The target is a non-specific serine/threonine protein kinase from a monocot plant (Liliopsida), possibly a single domain of the full protein: MRDAPEISPIESLLFDLSTLRAATASFSDQNKLGQGGFGSVYKGILPNGREIAVKRLKAGSGQGVEELKNEVVLLAKLQHRNLVRLLGLCLDGEEKLLVYEYVPNGSLDKFLFDPTRSRQLNWEKRCKIIVATGRGLQYLHEDSQVKIVHRDLKASNILLDADMKPKISDFGLARLFGEDQTQASTTRVAGTL

The starting design was a 63-residue minibinder: MSEEEKEELKLLKKALKIQKKALGYGKYLKKYYTKKERKKIIELLKEIMNGKFAEEIDEAFKE

This is the structural model for those sequences.
């Protein structure tokens, strides 16, 4: 309740498409980080030097514009050291873009299943990843105002920051795309960052 | 089991306790996840631990 009366208005979360095009070199293949069920992801650099990840959502992906805005306002309030931070969105014509912090070492699966990179994860780091993932999930389930269940937790949805600390990605996407939070909706496509 | 392996297992059990709480094991896992989803999460934990202590991981999540 400390700073309770101040809610970031939707306007502080909106990005101009021209800004994101410049930041991502017009969504160039060179800047592409990956592609998943919700769309393609691109690395960008804002004018102030801040690195971001821009998820370009597939056309016809569900929610109406006002519902998407409302969900982004709620999800952008979720802040935890073990979650990838949602910074905002861009809505321009047919473009629906989500803007996240950039997490430089990519997803955990690329370390676990590559014999060379797997050696960078000693036992202590592996246990810390389990702990941090649990703390992130506990925050989503219990401590946030919007109780979120991550229906597709897997190694490709756990990203590693510069210090090799894990951050859960793609939490809340089922709510954004109109998917029911019941068990039936959780067997659908997971996004990859 | 060696003393090193005993310490490794002790550290893993602490980590699993947090995951069991967050995932609602017994009361924890069933509160939040379907049976299929719980199995996938347990397999993720085994992947993270490179297959070590897989039986102990399974035992930690039995009812």
């Amino acid at each position: 309740m400390r700073d309770a009366p101040e809610i970031s208005p939707i306007e502080s979360l909106l990005f101009d498409l021209s800004t994101l095009r410049a930041a991502t070199a017009s969504f160039s293949d060179q800047n592409k980080l990956g592609q998943g069920g919700f769309g393609s992801v691109y690395k960008g650099i804002l004018p102030n030097g801040r690195e971001i990840a821009v998820k370009r959502l597939k056309a016809g992906s569900g929610q109406g514009v006002e519902e998407l805005k409302n969900e982004v306002v709620l999800l952008a309030k979720l802040q935890h050291r073990n979650l990838v931070r949602l910074l905002g969105l861009c809505l321009d014509g047919e473009e629906k873009l989500l803007v996240y912090e950039y997490v430089p070492n990519g997803s955990l699966d690329k370390f676990l299943f590559d014999p060379t990179r797997s050696r960078q994860l000693n036992w202590e780091k592996r246990c810390k990843i389990i702990v941090a993932t649990g703390r992130g999930l506990q925050y989503l389930h219990e401590d946030s105002q919007v109780k979120i269940v991550h229906r597709d937790l897997k190694a490709s949805n756990i990203l590693l920051d510069a210090d090799m600390k894990p951050k859960i990605s793609d939490f809340g996407l089922a709510r954004l795309f109109g998917e029911d939070q019941t068990q039936a909706s959780t067997t659908r496509v997971a996004g990859t960052l | 089991m060696s003393e090193e392996e005993k310490e490794e297992l002790k550290l893993l059990k602490k980590a699993l306790k947090i995951q069991k709480k967050a995932l609602g094991y017994g009361k924890y896992l069933k509160k939040y996840y379907t049976k299929k989803e719980r199995k996938k999460i347990i397999e993720l934990l085994k992947e993270i631990m490179n297959g070590k202590f897989a039986e102990e991981i399974d035992e930690a999540f039995k009812e």

The site runs along a target helix bearing Trp123, Ile130 and His141, continues through a loop from Lys147 to Ala155, and takes in a nearby patch around Leu108. The binder laid helix 1 along the target helix, set the end of helix 2 near His141, and reached the loop and the patch with helix 3. Throughout this account, residues numbered above 100 belong to the target and the rest to the binder.

All structures and effects here were computed, not measured, with each effect resting on a model's assessment of the predicted interface. Every step was built on and compared with the incumbent, the best design up to that point.

The first step was Tyr32→Asn/Phe53→Ile. Tyr32, in helix 2, lay against the target's His141 and Val149, while Phe53, in a loop, rested on Trp123. Predicted affinity fell, and the starting design stayed. Asn32 kept Val149 and a backbone hydrogen bond to Arg151 but no longer reached His141, and Ile53 still touched Trp123. Both changes gave up an aromatic ring, so reduced surface coverage is a plausible cause.

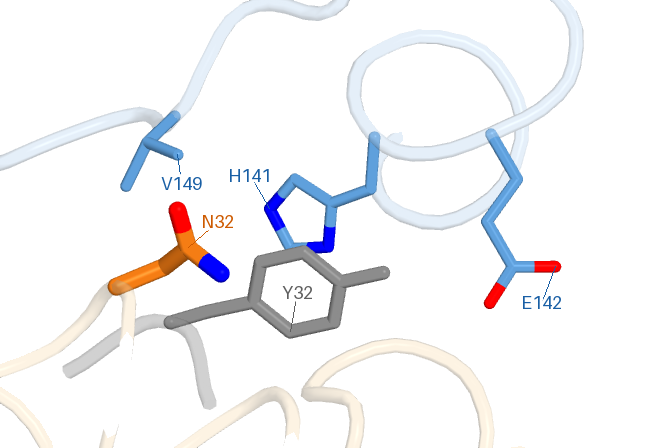
Tyr32→Asn near His141 and Val149, with the old side chain in gray, the new one in orange and target residues in blue. Dashes in these pictures mark polar contacts in a single prediction; the text follows the consensus of the predictions, so the two can differ.

Next came Tyr28→Phe/Lys40→Gln, in helices 2 and 3. Neither original residue had a steady contact with the target. Predicted affinity rose, making this the incumbent. Phe28 settled against His141 and Lys147, Gln40 hydrogen-bonded to Asp152 and the Leu153 backbone, and neighboring Ile41 picked up Leu153. Two idle positions had joined the interface, and either could account for the gain.

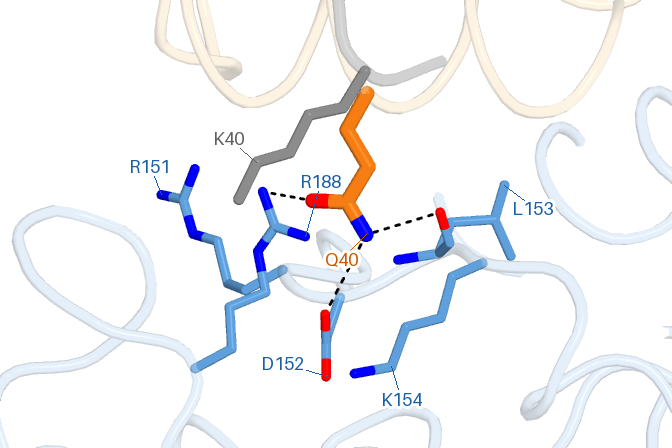
Lys40→Gln beside the target's Arg151, Asp152, Leu153 and Lys154.

Glu8→Gln/Tyr33→Arg involved opposite ends of the site. Glu8, in helix 1, touched Trp123 and made a backbone hydrogen bond to it. Tyr33, in the loop after helix 2, covered His141 and Val149 and hydrogen-bonded to His141 and the His150 backbone. Predicted affinity fell sharply, and the pair was dropped. Arg33 found no lasting contact, Gln8 lost the hydrogen bond, and Leu12 came off Trp123. The tyrosine's combination of a flat ring and a hydroxyl looks like the larger loss, though it was not tested alone.

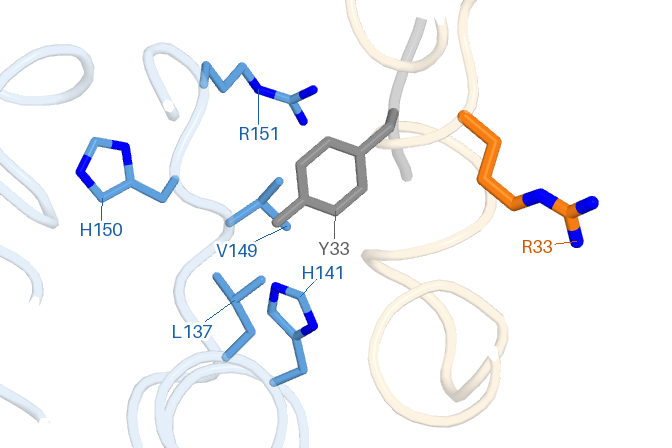
Tyr33→Arg with the target's His141, Val149, His150 and Arg151.

In Gln19→Leu/Phe28→Tyr, the helix 1 glutamine had been lying on Ile130 and hydrogen-bonding to its backbone, and Phe28 had been against His141 and Lys147. Predicted affinity held level, so the incumbent remained. Leu19 kept the Ile130 contact without the bond, while Tyr28 exchanged Lys147 for a hydrogen bond to Glu142. Gains and losses may have balanced.

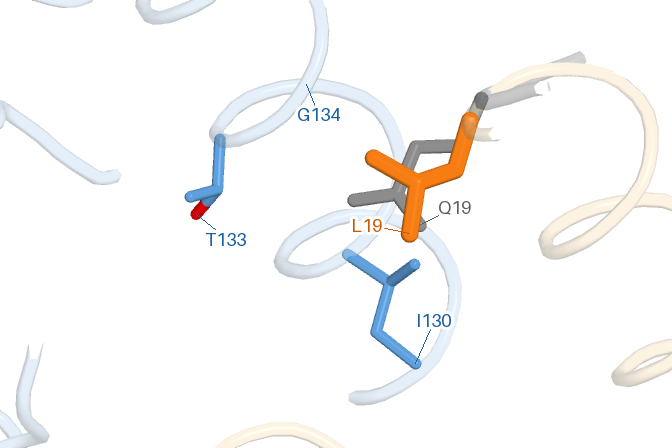
Gln19→Leu facing the target's Ile130, Thr133 and Gly134.

Gln19→Phe/Phe28→Arg started from the same contacts, Ile130 for one residue and His141 and Lys147 for the other. Again predicted affinity was essentially unchanged, and neither change was kept. Phe19 spread across Ile130, Thr133, Gly134 and Leu137, whereas Arg28 had no steady partner. A benefit at one position could have masked a cost at the other.

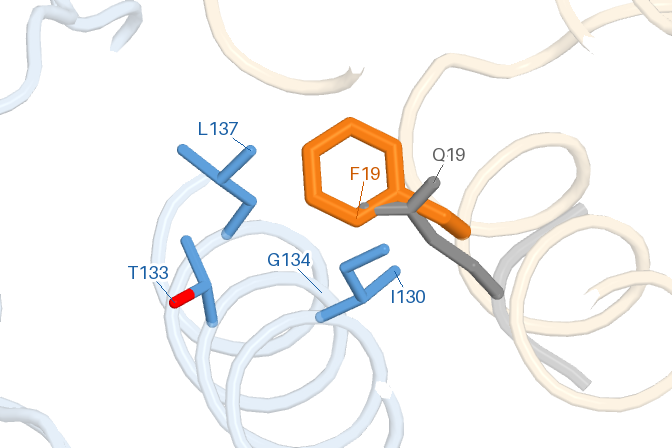
Gln19→Phe over the target's Ile130, Thr133, Gly134 and Leu137.

Tyr33→Lys/Leu44→Ile replaced the tyrosine on His141 and Val149, along with a helix 3 leucine nestled among Leu153, Lys154, Ala155 and Ile158. There was a large fall in predicted affinity, and the incumbent stood. Lys33 made no stable contact, Ile44 missed Ala155, and the bonds from Tyr32 to Arg151 and Gln40 to Asp152 disappeared. Both flexible, positively charged replacements for Tyr33 had now accompanied steep losses, suggesting that this spot favors the tyrosine. Isoleucine's different branching may have contributed too.

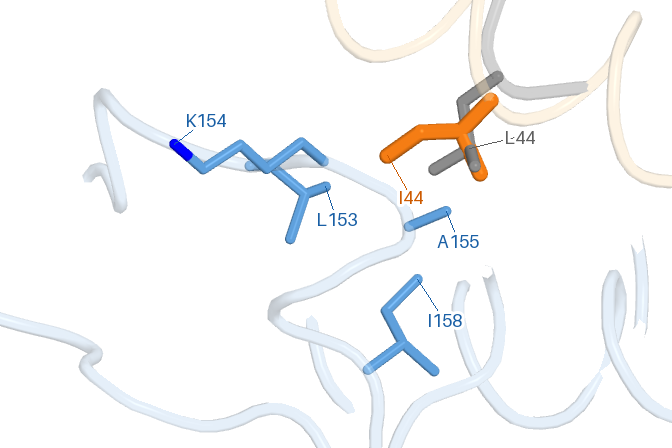
Leu44→Ile among the target's Leu153, Lys154, Ala155 and Ile158.

Leu12→Met/Leu23→Asn altered two leucines of helix 1. Leu12 leaned on Trp123, and Leu23 only grazed Leu137 and His141. Predicted affinity fell a long way, and both leucines stayed. Met12 just brushed Trp123 and Cys127, and Asn23 was as peripheral as its predecessor. These small contact differences do not explain so large an effect.

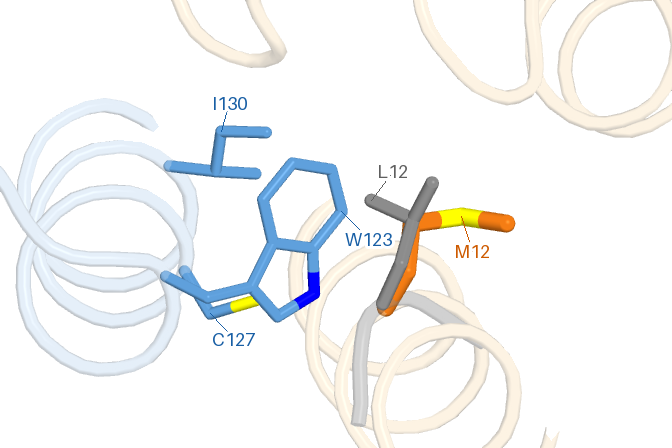
Leu12→Met near the target's Trp123, Cys127 and Ile130.

Then came Gln19→Phe/Ala22→Gly, one helical turn apart. Gln19 was still bonded to the Ile130 backbone, and Ala22 had only a glancing contact with Gln138. This time predicted affinity rose, and the design became the incumbent. Phe19 again covered the stretch from Ile130 to Leu137. Gly22 formed backbone hydrogen bonds with Gln138 and His141, and Leu23 added one to His141. The target's Gly134, having no side chain, probably leaves room for a ring, while removing the alanine methyl may let the helices approach more closely. Neither change was tried alone, so the credit belongs to the pair.

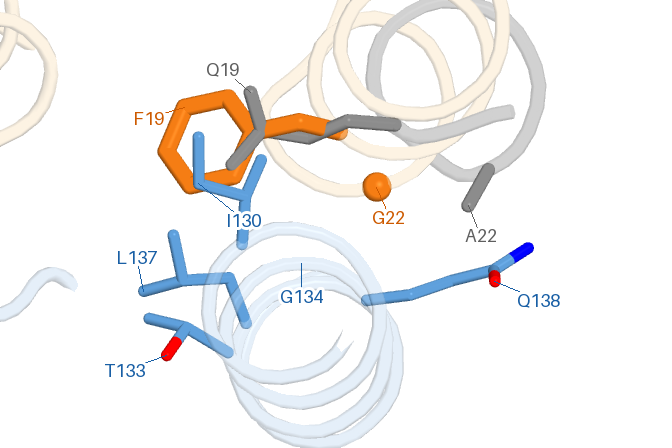
Gln19→Phe/Ala22→Gly along the target's Ile130, Gly134, Leu137 and Gln138.

Leu11→Glu/Gln40→Lys introduced two charges. Leu11, in helix 1, touched Trp123, Glu124 and Cys127, and Gln40 lay against Asp152 and Leu153, hydrogen-bonding to the former. Predicted affinity hardly moved, and the incumbent was retained. Glu11 lost contact with the like-charged Glu124, while Lys40 formed a salt bridge with Asp152. Lysine could evidently engage the target in this version, so glutamine may not be essential there.

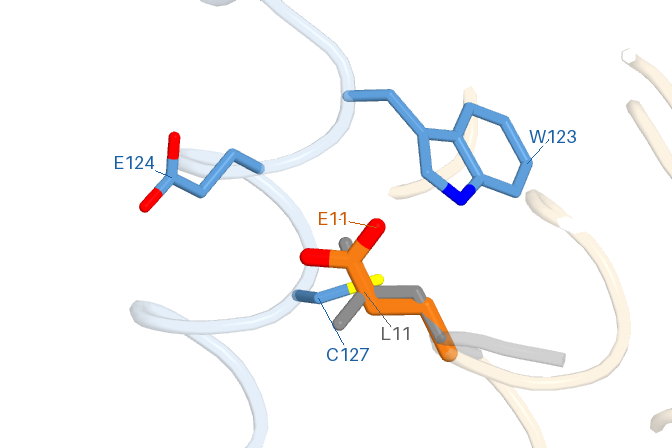
Leu11→Glu beside the target's Trp123, Glu124 and Cys127.

For Ile18→Gln/Tyr32→Phe, the starting contacts were Ile18 of helix 1 on Val131, and Tyr32 on Lys147 and Val149 with its backbone bond to Arg151. The result was a tie in predicted affinity, leaving the incumbent in place. Both replacements preserved those contacts. Together with the earlier asparagine, this suggests that the ring at position 32 matters more than the hydroxyl.

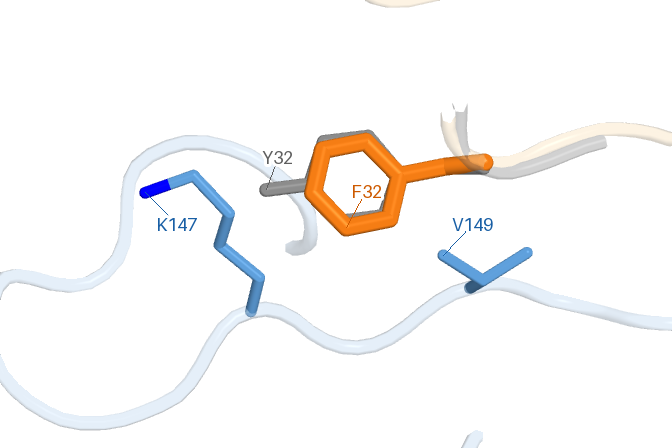
Tyr32→Phe next to the target's Lys147 and Val149.

Leu11→Tyr/Glu37→Gln changed the leucine spanning Trp123, Glu124 and Cys127, and a helix 3 glutamate that formed a salt bridge with Arg151. Predicted affinity stayed about the same, and the pair was not adopted. Tyr11 touched only Trp123, from which Lys52 and Phe53 withdrew, and Gln37 remained against Arg151 without the charge pairing. That salt bridge may add little, as is common when water competes for the charges.

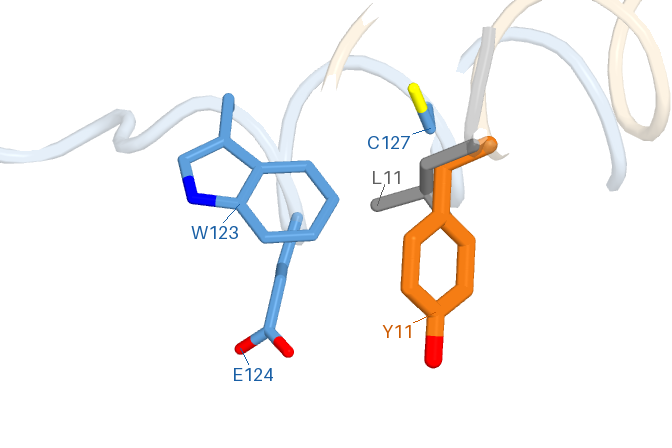
Leu11→Tyr with the target's Trp123, Glu124 and Cys127.

Glu8→Leu/Ala15→Gly stayed within helix 1, where Glu8 had its contact and backbone bond with Trp123 and Ala15 fitted against Cys127 and Ile130. Predicted affinity fell, so both were discarded. Leu8 kept the contact but not the bond, Gly15 only skimmed Ile130 and Val131, and Leu23 lost its bond to His141. Unlike at position 22, the alanine methyl here may fill useful space, and glycine can also loosen a helix.

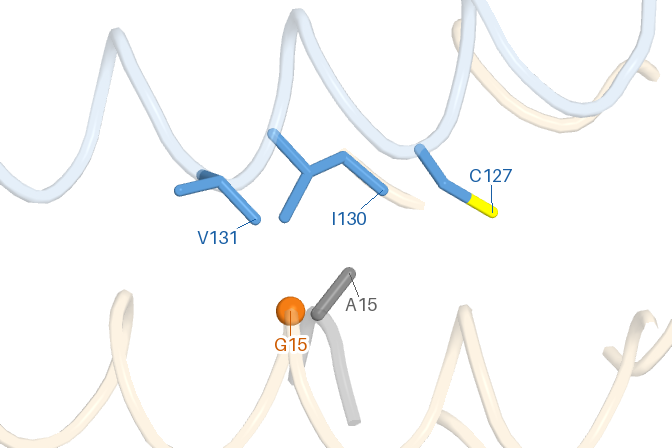
Ala15→Gly opposite the target's Cys127, Ile130 and Val131.

Ala15→Val/Met49→Arg enlarged that same alanine on Cys127 and Ile130 and replaced a helix 3 methionine lying across Trp123, Arg126 and Ile130. Predicted affinity fell here too, and the incumbent carried on. Val15 added Val131, but Arg49 lost Arg126, and several other contacts around Trp123 and Glu124 vanished. Valine may have crowded the helices apart, or the new arginine may have been repelled by the target's own.

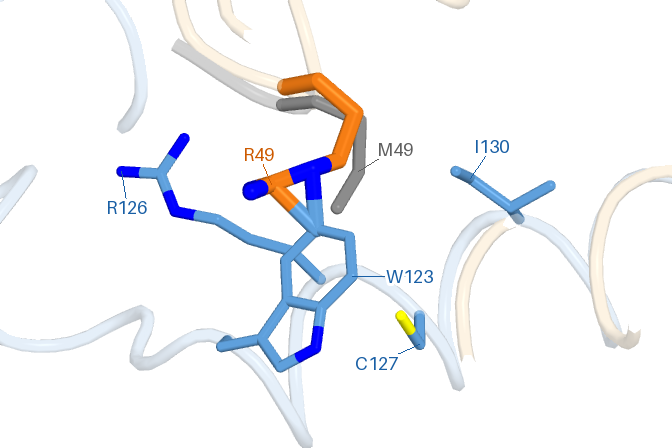
Met49→Arg near the target's Trp123, Arg126, Cys127 and Ile130.

Glu8→Arg/Ile48→Leu reversed the charge beside Trp123 and reshaped a helix 3 residue that touched Leu108, Arg126, Ile129 and Ile130. No real difference in predicted affinity emerged, and the incumbent was kept. Arg8 preserved the backbone bond to Trp123, which both earlier replacements had lost, hinting that the bond matters more than the charge. Leu48 shifted toward Leu112 while holding Leu108, Ile129 and its backbone bond to Arg126, so this greasy patch seems to accept either shape.

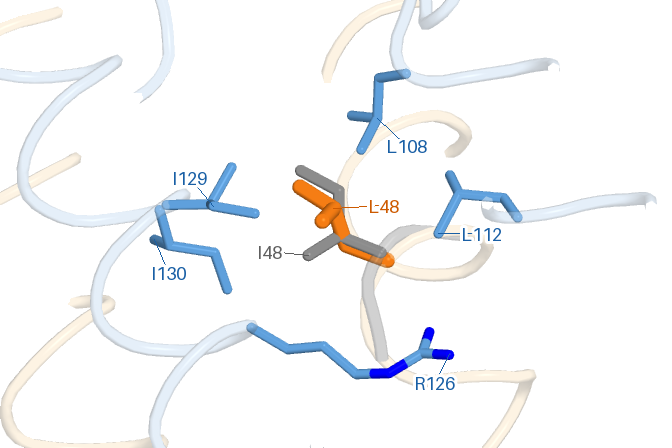
Ile48→Leu among the target's Leu108, Leu112, Arg126, Ile129 and Ile130.

Ile41→Leu/Met49→Ile made two hydrophobic swaps in helix 3, where Ile41 touched Leu153 and Met49 spanned Trp123, Arg126 and Ile130. Predicted affinity was flat, and neither was carried forward. Leu41 kept Leu153, while Ile49 reached only Trp123. Since isoleucine also lost Arg126, that missing contact alone is unlikely to explain the earlier fall with Arg49.

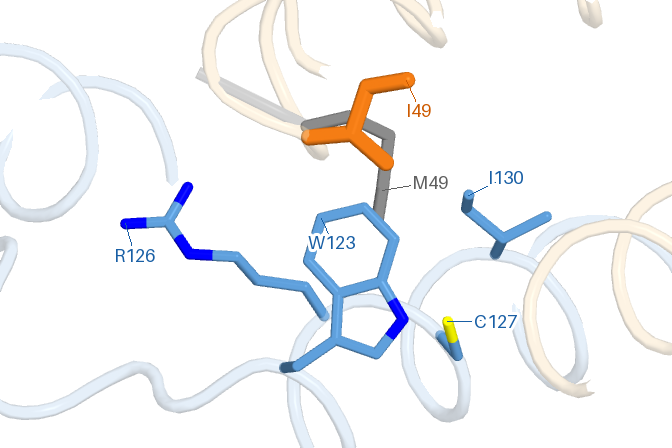
Met49→Ile with the target's Trp123, Arg126, Cys127 and Ile130.

The best design overall carried Gln19→Phe/Ala22→Gly/Tyr28→Phe/Lys40→Gln. Its predicted affinity was far above that of the start, and its interface was modelled with confidence: MSEEEKEELKLLKKALKIFKKGLGYGKFLKKYYTKKERKQIIELLKEIMNGKFAEEIDEAFKE

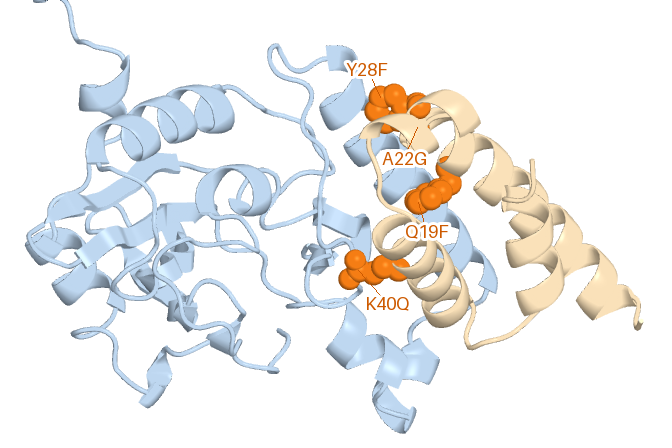
The final complex, with the target in pale blue, the binder in pale orange and side chains that differ from the start as orange spheres.

Against this target, the predictions favor a close fit along the helix from Trp123 to His141: leucine at binder position 12, alanine at 15, and phenylalanine at 19 paired with glycine at 22. Around the target's His141, Lys147 and Val149, they favor aromatic rings at 28, 32 and especially 33, where tyrosine also supplies hydrogen bonding. Helix 3 is best served by hydrophobic side chains at 41, 44, 48 and 49, with a polar partner for Asp152 at 40. Positions 11, 18 and 37 appear more forgiving.

Because changes came in pairs, the warnings are provisional. The steepest predicted losses came with a positive charge in place of Tyr33 and with replacing Leu12 and Leu23 together. The predictions also argue against shrinking or enlarging Ala15, putting arginine at 49, and removing the rings at 32 and 53 together.